Side-chain replacements in an antibody Fv against N(4)-acetylcytidine amidohydrolase

The target is N(4)-acetylcytidine amidohydrolase from Gallibacterium.

Target sequence: MKEITFYQCFRENILNGSKTITIRDDSEKDFKIGSIIDVFTFEQHQWFAKIKILAVTPIQFSQLTEMHAQQENMTLTELKQVIRQIYPNVEQLFVIHYQLVSTDGVNER

Starting Fv, with the heavy chain (HC) and light chain (LC) each numbered sequentially: VH: QVQLQQSGPRLVRPSQTLSLTCAISGDSVMAMFQSWSWIRQSPSRGLEWLGRTFYSGELFNDYAVSVKSRITVNPDTSRNQFTLQLNSVTPEDTALYYCARQKGLKYYFDIWGQGTLVTVSS VL: QSALTQPASVSGSPGQSITISCTGTSSDIGRYNYVSWYQQHPDKAPKVLLYEVSKRPSGVSSRFSGSKSGNTASLTISGLQAEDQADYHCSSFASGNSWVFGGGTKLTVL

Here is the predicted structure of the unmutated complex.
């Protein structure tokens, strides 16, 4: 996989480092560790960053913890609610850890 | 299981407004991570995406350039449906109209309605 | 006129492989990897076969495969079967937060 999208509401937290993971379903599990990925907004498909993939770790929805919520910059209750809105009835998930590499300069603040 | 059920008139006069409805079961029209589109099909143009509505912190609409001045797509939360309104129709708007869902962060249409054939003629 | 160009028809015999092309521009297929393919039998709604150029949703046969080079995407159907006789439509996400479709290809299995 060579790109990834996020909803625009997550963009600022990605750029400021407060959101350092994303949790996806099986369709997005095949990121290569160490690869540099282009990051786009979902709503406008606008490029805003490059990230490096650090790890892709399977997890069950029931095993989500306060640490995952912290890395997502939300409460555990909020995290579970967001995941169920995106992936209703999905138990098998994947935690993608990433590191911000670069931005488009417009969004460095 | 998500299903889309379409309704609306089969015959519309030129210059009038074409209005179609797509009822959703098994999902919510205001689900934050789903998009709801109208797509039409005619022998001369094939499939043609018209527009969408979706909720992502606020309501968004995107419309094809070809119809942007005449189209409105709106959600109806109370009835869990979304509508197409196409103003000032001409016979060139005669087509088989589909509603369709775009799931989550995916850029394809995974669920389609059954189709509604609309004829625009005098 | 459709925004993406497909051949109007293709044909093949059972067991053969065929390829359907879909040519766009630098504002759609050339810019994005959001190419999808839909199969449509007579009097039925389209059904997705492939998304993101080459990914198959659950339940779609591995006989359907896809690729892309530059502004052109391709759908390949291997091991043709009578049930594959249908119309095939390509689609791409496009600049301006929109989608464009091809004009469709009628596949005849002889």
């Amino acid at each position: 996989m060579k790109e990834i999208t996020f909803y625009q509401c997550f963009r600022e937290n990605i750029l400021n480092g407060s959101k350092t993971i994303t949790i996806r379903d099986d369709s997005e599990k095949d990121f290569k560790i160490g690869s540099i990925i282009d990051v786009f907004t979902f709503e406008q498909h606008q490029w805003f960053a490059k990230i490096k993939i650090l790890a892709v770790t399977p997890i069950q929805f029931s095993q989500l913890t306060e640490m995952h919520a912290q890395q997502e910059n939300m409460t555990l209750t909020e995290l579970k609610q967001v995941i169920r809105q995106i992936y209703p009835n999905v138990e098998q998930l994947f935690v993608i850890h990433y590191q911000l590499v670069s931005t488009d300069g417009v969004n460095e603040r | 299981q998500v299903q889309l059920q379409q309704s609306g008139p089969r015959l519309v006069r030129p210059s009038q407004t074409l209005s179609l409805t797509c009822a959703i079961s098994g999902d919510s029209v205001m689900a934050m991570f789903q998009s709801w589109s109208w797509i039409r099909q005619s022998p001369s143009r094939g499939l043609e995406w018209l527009g969408r509505t979706f909720y992502s912190g606020e309501l968004f609409n995107d419309y094809a350039v070809s119809v942007k001045s005449r189209i409105t797509v709106n959600p109806d939360t109370s009835r869990n449906q979304f509508t197409l309104q196409l103003n000032s129709v001409t016979p060139e708007d005669t087509a088989l109209y589909y509603c369709a869902r775009q799931k989550g962060l995916k850029y394809y249409f995974d669920i389609w309605g059954q189709g509604t054939l609309v004829t625009v003629s005098s | 006129q459709s925004a993406l160009t497909q051949p109007a028809s293709v044909s093949g015999s059972p067991g053969q492989s065929i390829t359907i092309s879909c040519t766009g521009t630098s504002s759609d297929i050339g810019r994005y990897n959001y190419v999808s393919w839909y199969q449509q039998h007579p009097d039925k709604a389209p059904k997705v076969l492939l998304y993101e150029v080459s990914k198959r949703p659950s339940g779609v046969s591995s006989r359907f495969s896809g690729s892309k080079s530059g502004n052109t995407a391709s759908l390949t159907i291997s091991g043709l079967q009578a049930e594959d006789q249908a119309d095939y439509h390509c689609s791409s996400f496009a600049s301006g937060n929109s989608w464009v479709f091809g004009g469709g290809t009628k596949l005849t299995v002889l």

Every structure and every change in binding described here is a computed prediction, not a measurement.

1. What does HC Lys106→Asn, in CDR-H3, do to the starting design? Prediction: It is expected to weaken binding. A long, positively charged side chain gives way to a short, neutral amide. Neither design can be placed reliably on the target, so no particular contact explains the result. The starting design remains the template, the best design so far and the basis of the next variant.

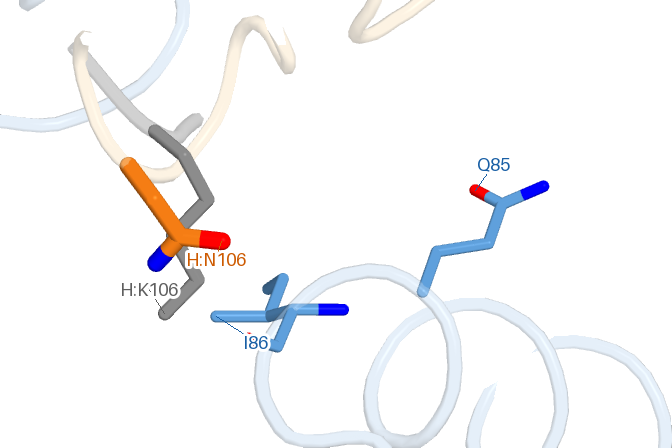
HC Lys106→Asn near target Gln85 and Ile86, with the old binder laid onto the new pose; the old side chain is gray, the new one orange and target residues blue. Dashes in these pictures mark polar contacts in a single prediction; the description keeps to bonds found in a majority of the models.

2. How does the neighboring replacement HC Leu105→Ile fare? Prediction: It is predicted to be deleterious. Isoleucine matches leucine in size but branches closer to the backbone, which can restrict a loop's shape. With both poses uncertain, that is only a possible reason. Leucine stays.

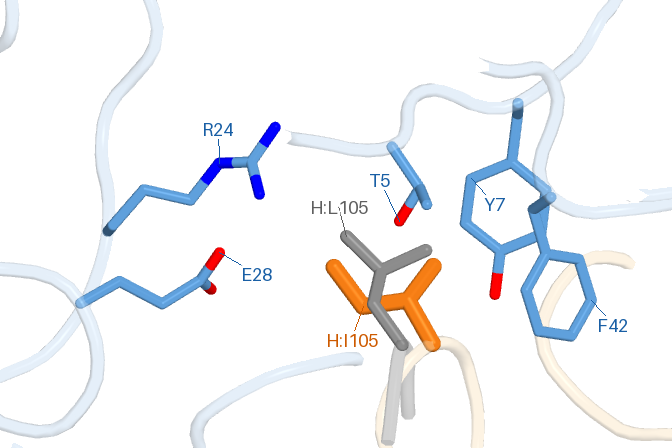
HC Leu105→Ile with target Thr5, Tyr7, Arg24, Glu28 and Phe42.

3. What follows from HC Ser56→Lys in CDR-H2? Prediction: Binding is predicted to weaken. The replacement adds both length and positive charge, but without a dependable pose for either design it is unclear which matters. The template keeps serine.

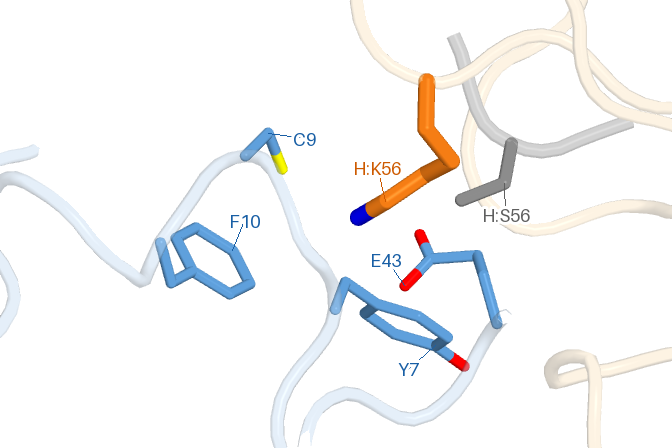
HC Ser56→Lys with target Tyr7, Cys9, Phe10 and Glu43.

4. What is the effect of LC Tyr34→Trp in CDR-L1? Prediction: The computed effect is deleterious. The side chain remains aromatic but grows and loses its hydroxyl. How the Fv sits on the target is unresolved before and after, so contacts offer no explanation. Tyrosine is retained.

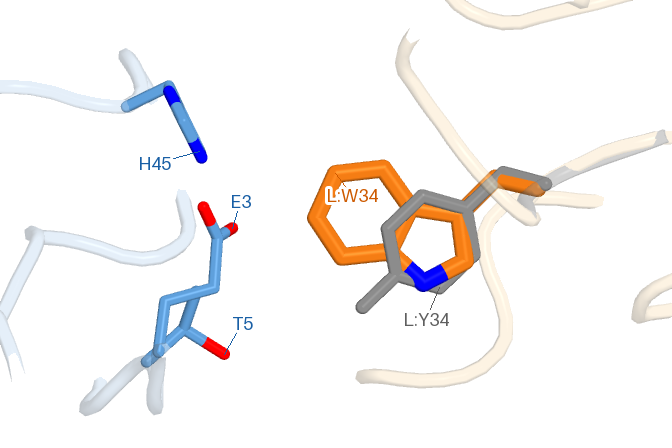
LC Tyr34→Trp with target Glu3, Thr5 and His45, the old binder overlaid on the new pose.

5. How does the template respond to LC Asn97→Phe in CDR-L3? Prediction: This replacement is predicted to weaken binding. A small polar amide becomes a bulky hydrophobic ring, and again neither model is reliable enough to show why that matters. The variant is set aside.

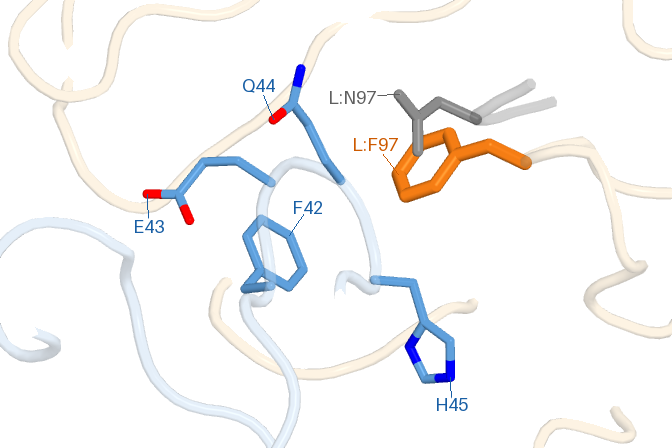
LC Asn97→Phe with target Phe42, Glu43, Gln44 and His45.

6. What happens with HC Phe54→Leu in CDR-H2? Prediction: It is predicted to strengthen binding greatly. The Fv now adopts a well-defined pose, with HC Leu54 resting against target Phe42 and Glu43. A smaller, more flexible hydrophobic side chain may fit this target loop better than a rigid ring, although the earlier pose is too uncertain to demonstrate a clash. This variant becomes the template.

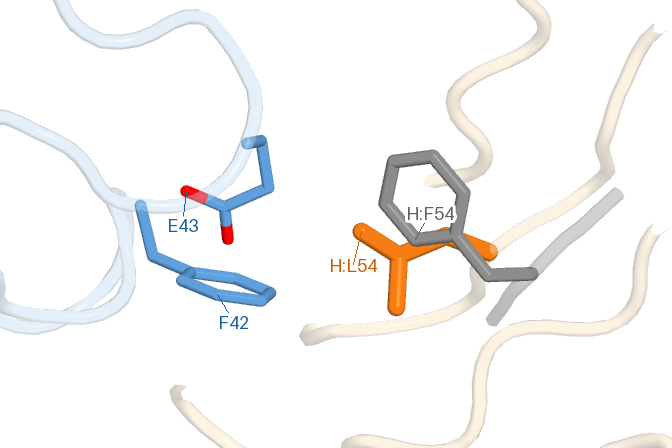
HC Phe54→Leu with target Phe42 and Glu43.

7. Where does HC Met32→Ser, in CDR-H1, leave the design? Prediction: Modelled binding is weaker. Methionine lies against target Gln85, whereas serine makes no lasting contact. HC Phe33 also loses touch with target Phe10, and LC Asn97 gives up a hydrogen bond to the backbone of target Glu43. New hydrogen bonds from HC Asp62 and LC Asn97 to target Gln44 apparently do not make up for these losses. Methionine stays.

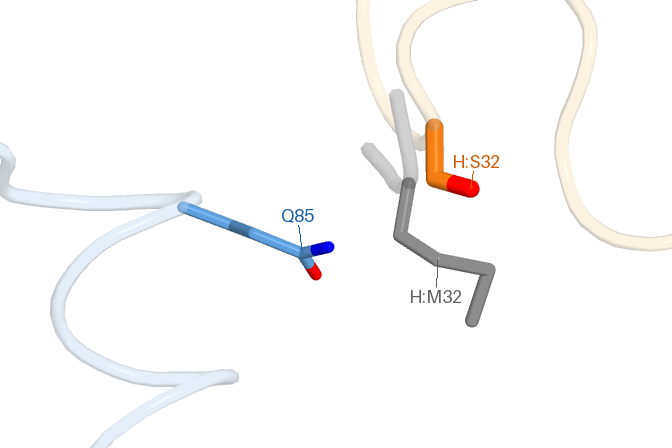
HC Met32→Ser with target Gln85.

8. What does LC Tyr34→Asn do? Prediction: It is predicted to be strongly deleterious. Tyrosine both leans on target Glu3 and forms a hydrogen bond with it. Asparagine can donate hydrogen bonds too, but it holds on to nothing on the target, probably because it is too short. Elsewhere, HC Phe33 loses target Phe10, while HC Lys103 gains contact with target Pro88 and HC Lys106 forms a salt bridge with target Asp25. The gains do not rescue the variant, and the template keeps tyrosine.

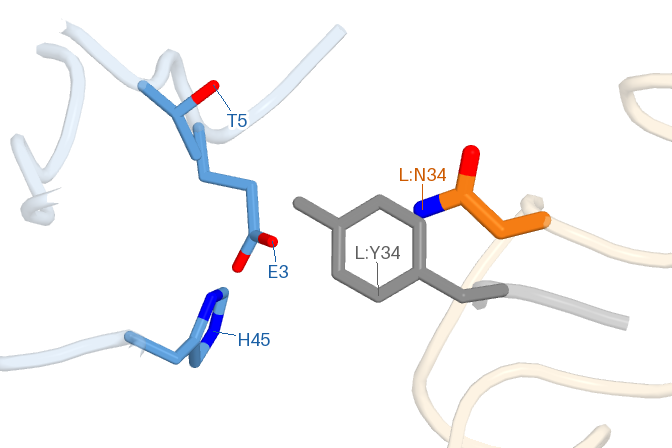
LC Tyr34→Asn with target Glu3, Thr5 and His45.

9. How does HC Lys106→Ser compare with the template? Prediction: It is expected to weaken binding. Lysine makes a hydrogen bond to target Ser27 and a salt bridge with target Glu28, while serine only grazes target Phe42. Length and positive charge seem to suit this acidic loop, a reading that also fits the earlier result with asparagine. Lysine is retained.

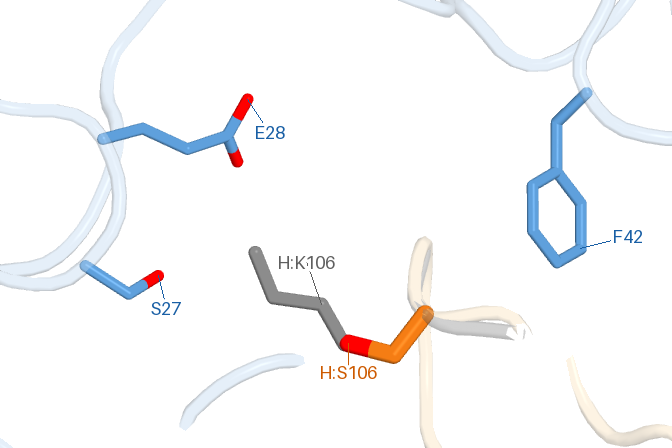
HC Lys106→Ser with target Ser27, Glu28 and Phe42.

10. What comes of adding a hydroxyl through HC Phe33→Tyr in CDR-H1? Prediction: The replacement is predicted to be deleterious. Phenylalanine nestles among target Tyr7, Cys9, Phe10, Val82, Gln85 and Ile86, a largely hydrophobic patch formed mostly by helices. Tyrosine keeps only Tyr7, Gln85 and Ile86 of that patch, and the hydrogen bond from HC Glu58 to target Gln8 disappears. The polar hydroxyl may be costly to bury, keeping the ring from seating fully. Phenylalanine stays.

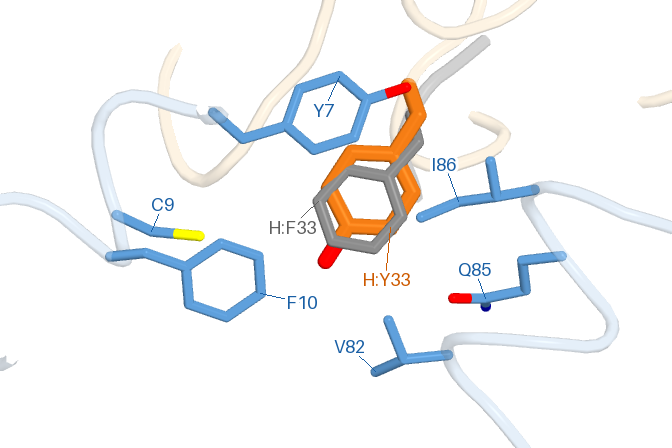
HC Phe33→Tyr with target Tyr7, Cys9, Phe10, Val82, Gln85 and Ile86.

11. What is the effect of HC Gly104→Pro in CDR-H3? Prediction: It is predicted to be beneficial. Glycine only brushes target Tyr7, whereas the proline ring sits against target Ile86. Neighboring HC Leu105 now reaches that isoleucine too, although HC Glu58 loses its hydrogen bond to target Gln8. The added hydrophobic contact is a plausible cause, and proline may also steady the loop. The replacement joins HC Leu54 in the template.

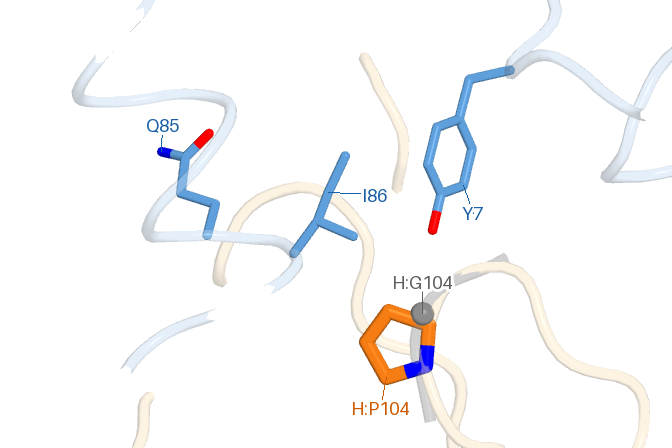
HC Gly104→Pro with target Tyr7, Gln85 and Ile86.

12. How does HC Phe60→Tyr, in CDR-H2, fare? Prediction: It is predicted to be neutral. Phenylalanine contacts target Gln8, Glu43 and Gln44. Tyrosine keeps the last two, and HC Ser56 gains packing against target Glu43. These polar surroundings probably accommodate a hydroxyl more easily than the patch around HC Phe33 does. With no clear gain, the template is unchanged.

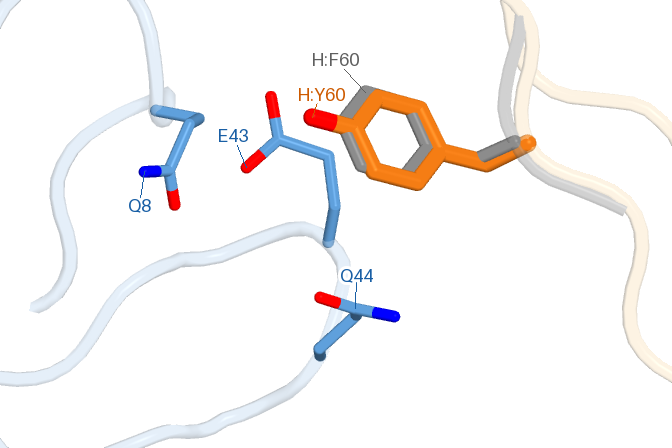
HC Phe60→Tyr with target Gln8, Glu43 and Gln44.

13. What happens with HC Tyr107→Gly in CDR-H3? Prediction: Binding is predicted to weaken greatly. Tyrosine lies against target Phe42 and forms a hydrogen bond to its backbone. Glycine does neither, and the pose shifts. HC Met32 parts from target Gln85, and both HC Arg52 and HC Leu54 lose their contacts with target Glu43. In the new position, HC Leu105 meets target Tyr87 and LC Arg31 forms a salt bridge with target Glu3, but LC Glu52 comes close to the like charge of target Asp25. The tyrosine appears to anchor the orientation of the Fv, and it stays.

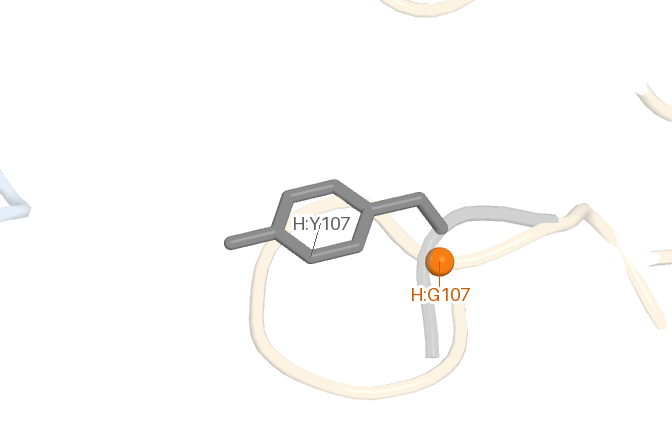
HC Tyr107→Gly, with the old binder laid onto the new pose and no target residue drawn.

14. What follows from introducing a charge with HC Phe60→Lys? Prediction: Computed binding is about the same. Lysine only skims target Gln8 and Gln44, where phenylalanine rests on both and on target Glu43. Since so much contact can go with little effect, the ring probably contributes little. The variant is not carried forward.

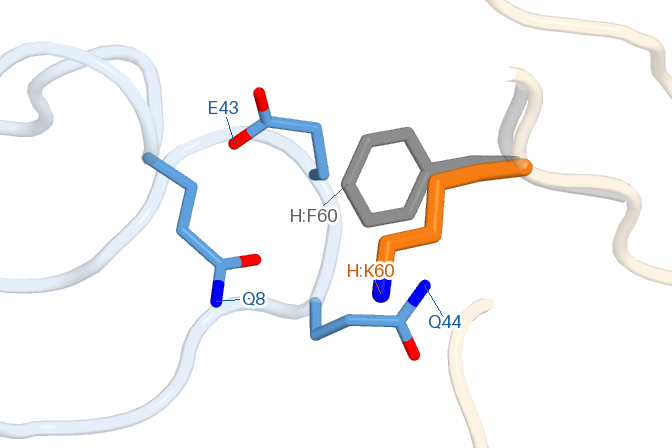
HC Phe60→Lys with target Gln8, Glu43 and Gln44.

15. How does the template respond to HC Phe33→Trp? Prediction: The replacement is predicted to be neutral. In this template, phenylalanine touches target Tyr7, Phe10, Val82, Gln85 and Ile86, and tryptophan keeps them all while adding target Cys9. HC Met32 trades its packing on target Gln85 for a hydrogen bond from its own backbone, HC Ser56 settles against target Glu43, and HC Phe60 loses target Gln8. The patch seems to have room for a larger ring, which suggests that tyrosine's drawback is its hydroxyl rather than its size. The template keeps phenylalanine.

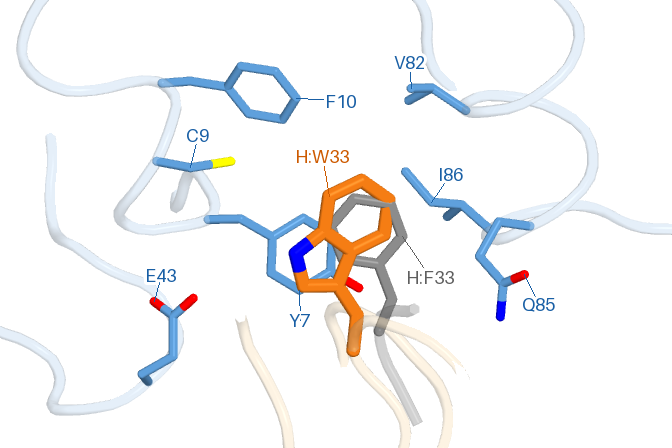
HC Phe33→Trp with target Tyr7, Cys9, Phe10, Glu43, Val82, Gln85 and Ile86.

16. What does HC Phe60→Leu do? Prediction: It is expected to leave binding essentially unchanged. Leucine maintains contact with target Glu43 but lets go of target Gln8 and Gln44. Aromatic, charged and aliphatic side chains all fare alike here, so the position appears permissive. The template stays as it is.

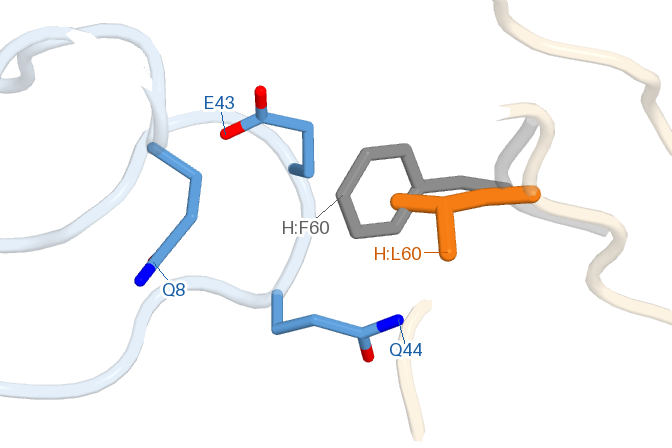
HC Phe60→Leu with target Gln8, Glu43 and Gln44.

17. How does HC Leu105→Gly compare with the template? Prediction: It is predicted to be neutral. Leucine's side chain contacts target Tyr7, Arg24, Phe42 and Ile86, and its backbone forms a hydrogen bond to target Tyr7. Glycine keeps only the hydrogen bond, and the contacts do not explain why the lost packing costs so little. Backbone geometry may matter most here, with glycine able to adopt a shape that isoleucine resists, though the isoleucine result comes from an earlier template with an uncertain pose. Leucine is retained.

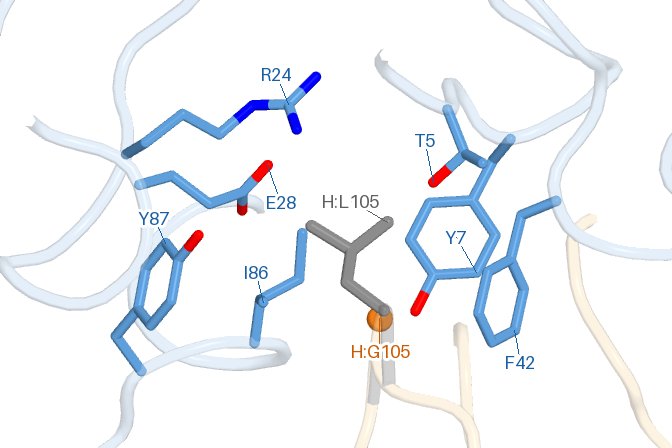
HC Leu105→Gly with target Thr5, Tyr7, Arg24, Glu28, Phe42, Ile86 and Tyr87.

The best design overall carries HC Phe54→Leu/Gly104→Pro. It is predicted to bind far better than the starting design, and its interface is modelled with confidence.

Final sequence: VH: QVQLQQSGPRLVRPSQTLSLTCAISGDSVMAMFQSWSWIRQSPSRGLEWLGRTLYSGELFNDYAVSVKSRITVNPDTSRNQFTLQLNSVTPEDTALYYCARQKPLKYYFDIWGQGTLVTVSS VL: QSALTQPASVSGSPGQSITISCTGTSSDIGRYNYVSWYQQHPDKAPKVLLYEVSKRPSGVSSRFSGSKSGNTASLTISGLQAEDQADYHCSSFASGNSWVFGGGTKLTVL

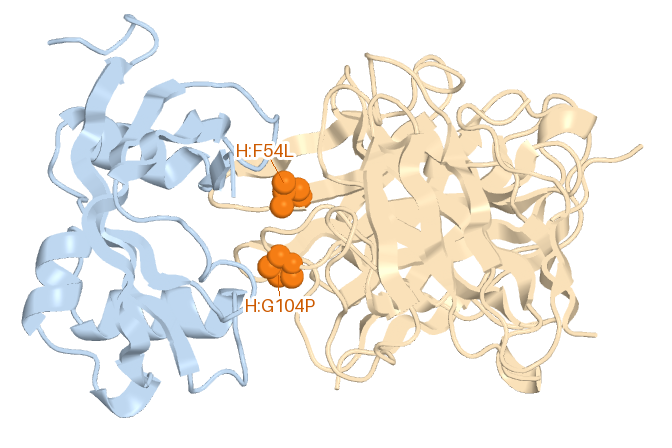
The whole final complex, with the target pale blue, the binder pale orange and the side chains that differ from the start as orange spheres.

What does this target want from a binder? The predictions favor hydrophobic contact in two regions, supported by polar side chains long enough to reach their partners. At the target loop from Phe42 to His45, they favor leucine over phenylalanine at HC 54, and a tyrosine at HC 107 that supplies both a ring and a hydrogen bond. HC Arg52, LC Tyr32 and LC Phe93 also meet this loop, but no variant tests them. At the patch around target Tyr7, Phe10, Val82, Gln85 and Ile86, the preference is for phenylalanine or tryptophan at HC 33, methionine at HC 32 and proline at HC 104. The favored polar partners are LC Tyr34 for target Glu3, and the positively charged HC Lys106 for target Ser27 and Glu28.

The predictions argue most strongly against shortening LC Tyr34 or HC Tyr107, and also against shortening HC Met32 or HC Lys106 or placing tyrosine at HC 33. HC Ile105, HC Lys56, LC Trp34 and LC Phe97 are disfavored too, though they are assessed only in designs with uncertain poses. By contrast, HC 60 accepts varied side chains and HC 105 tolerates glycine, so a side chain can touch the target extensively and still add little to predicted binding.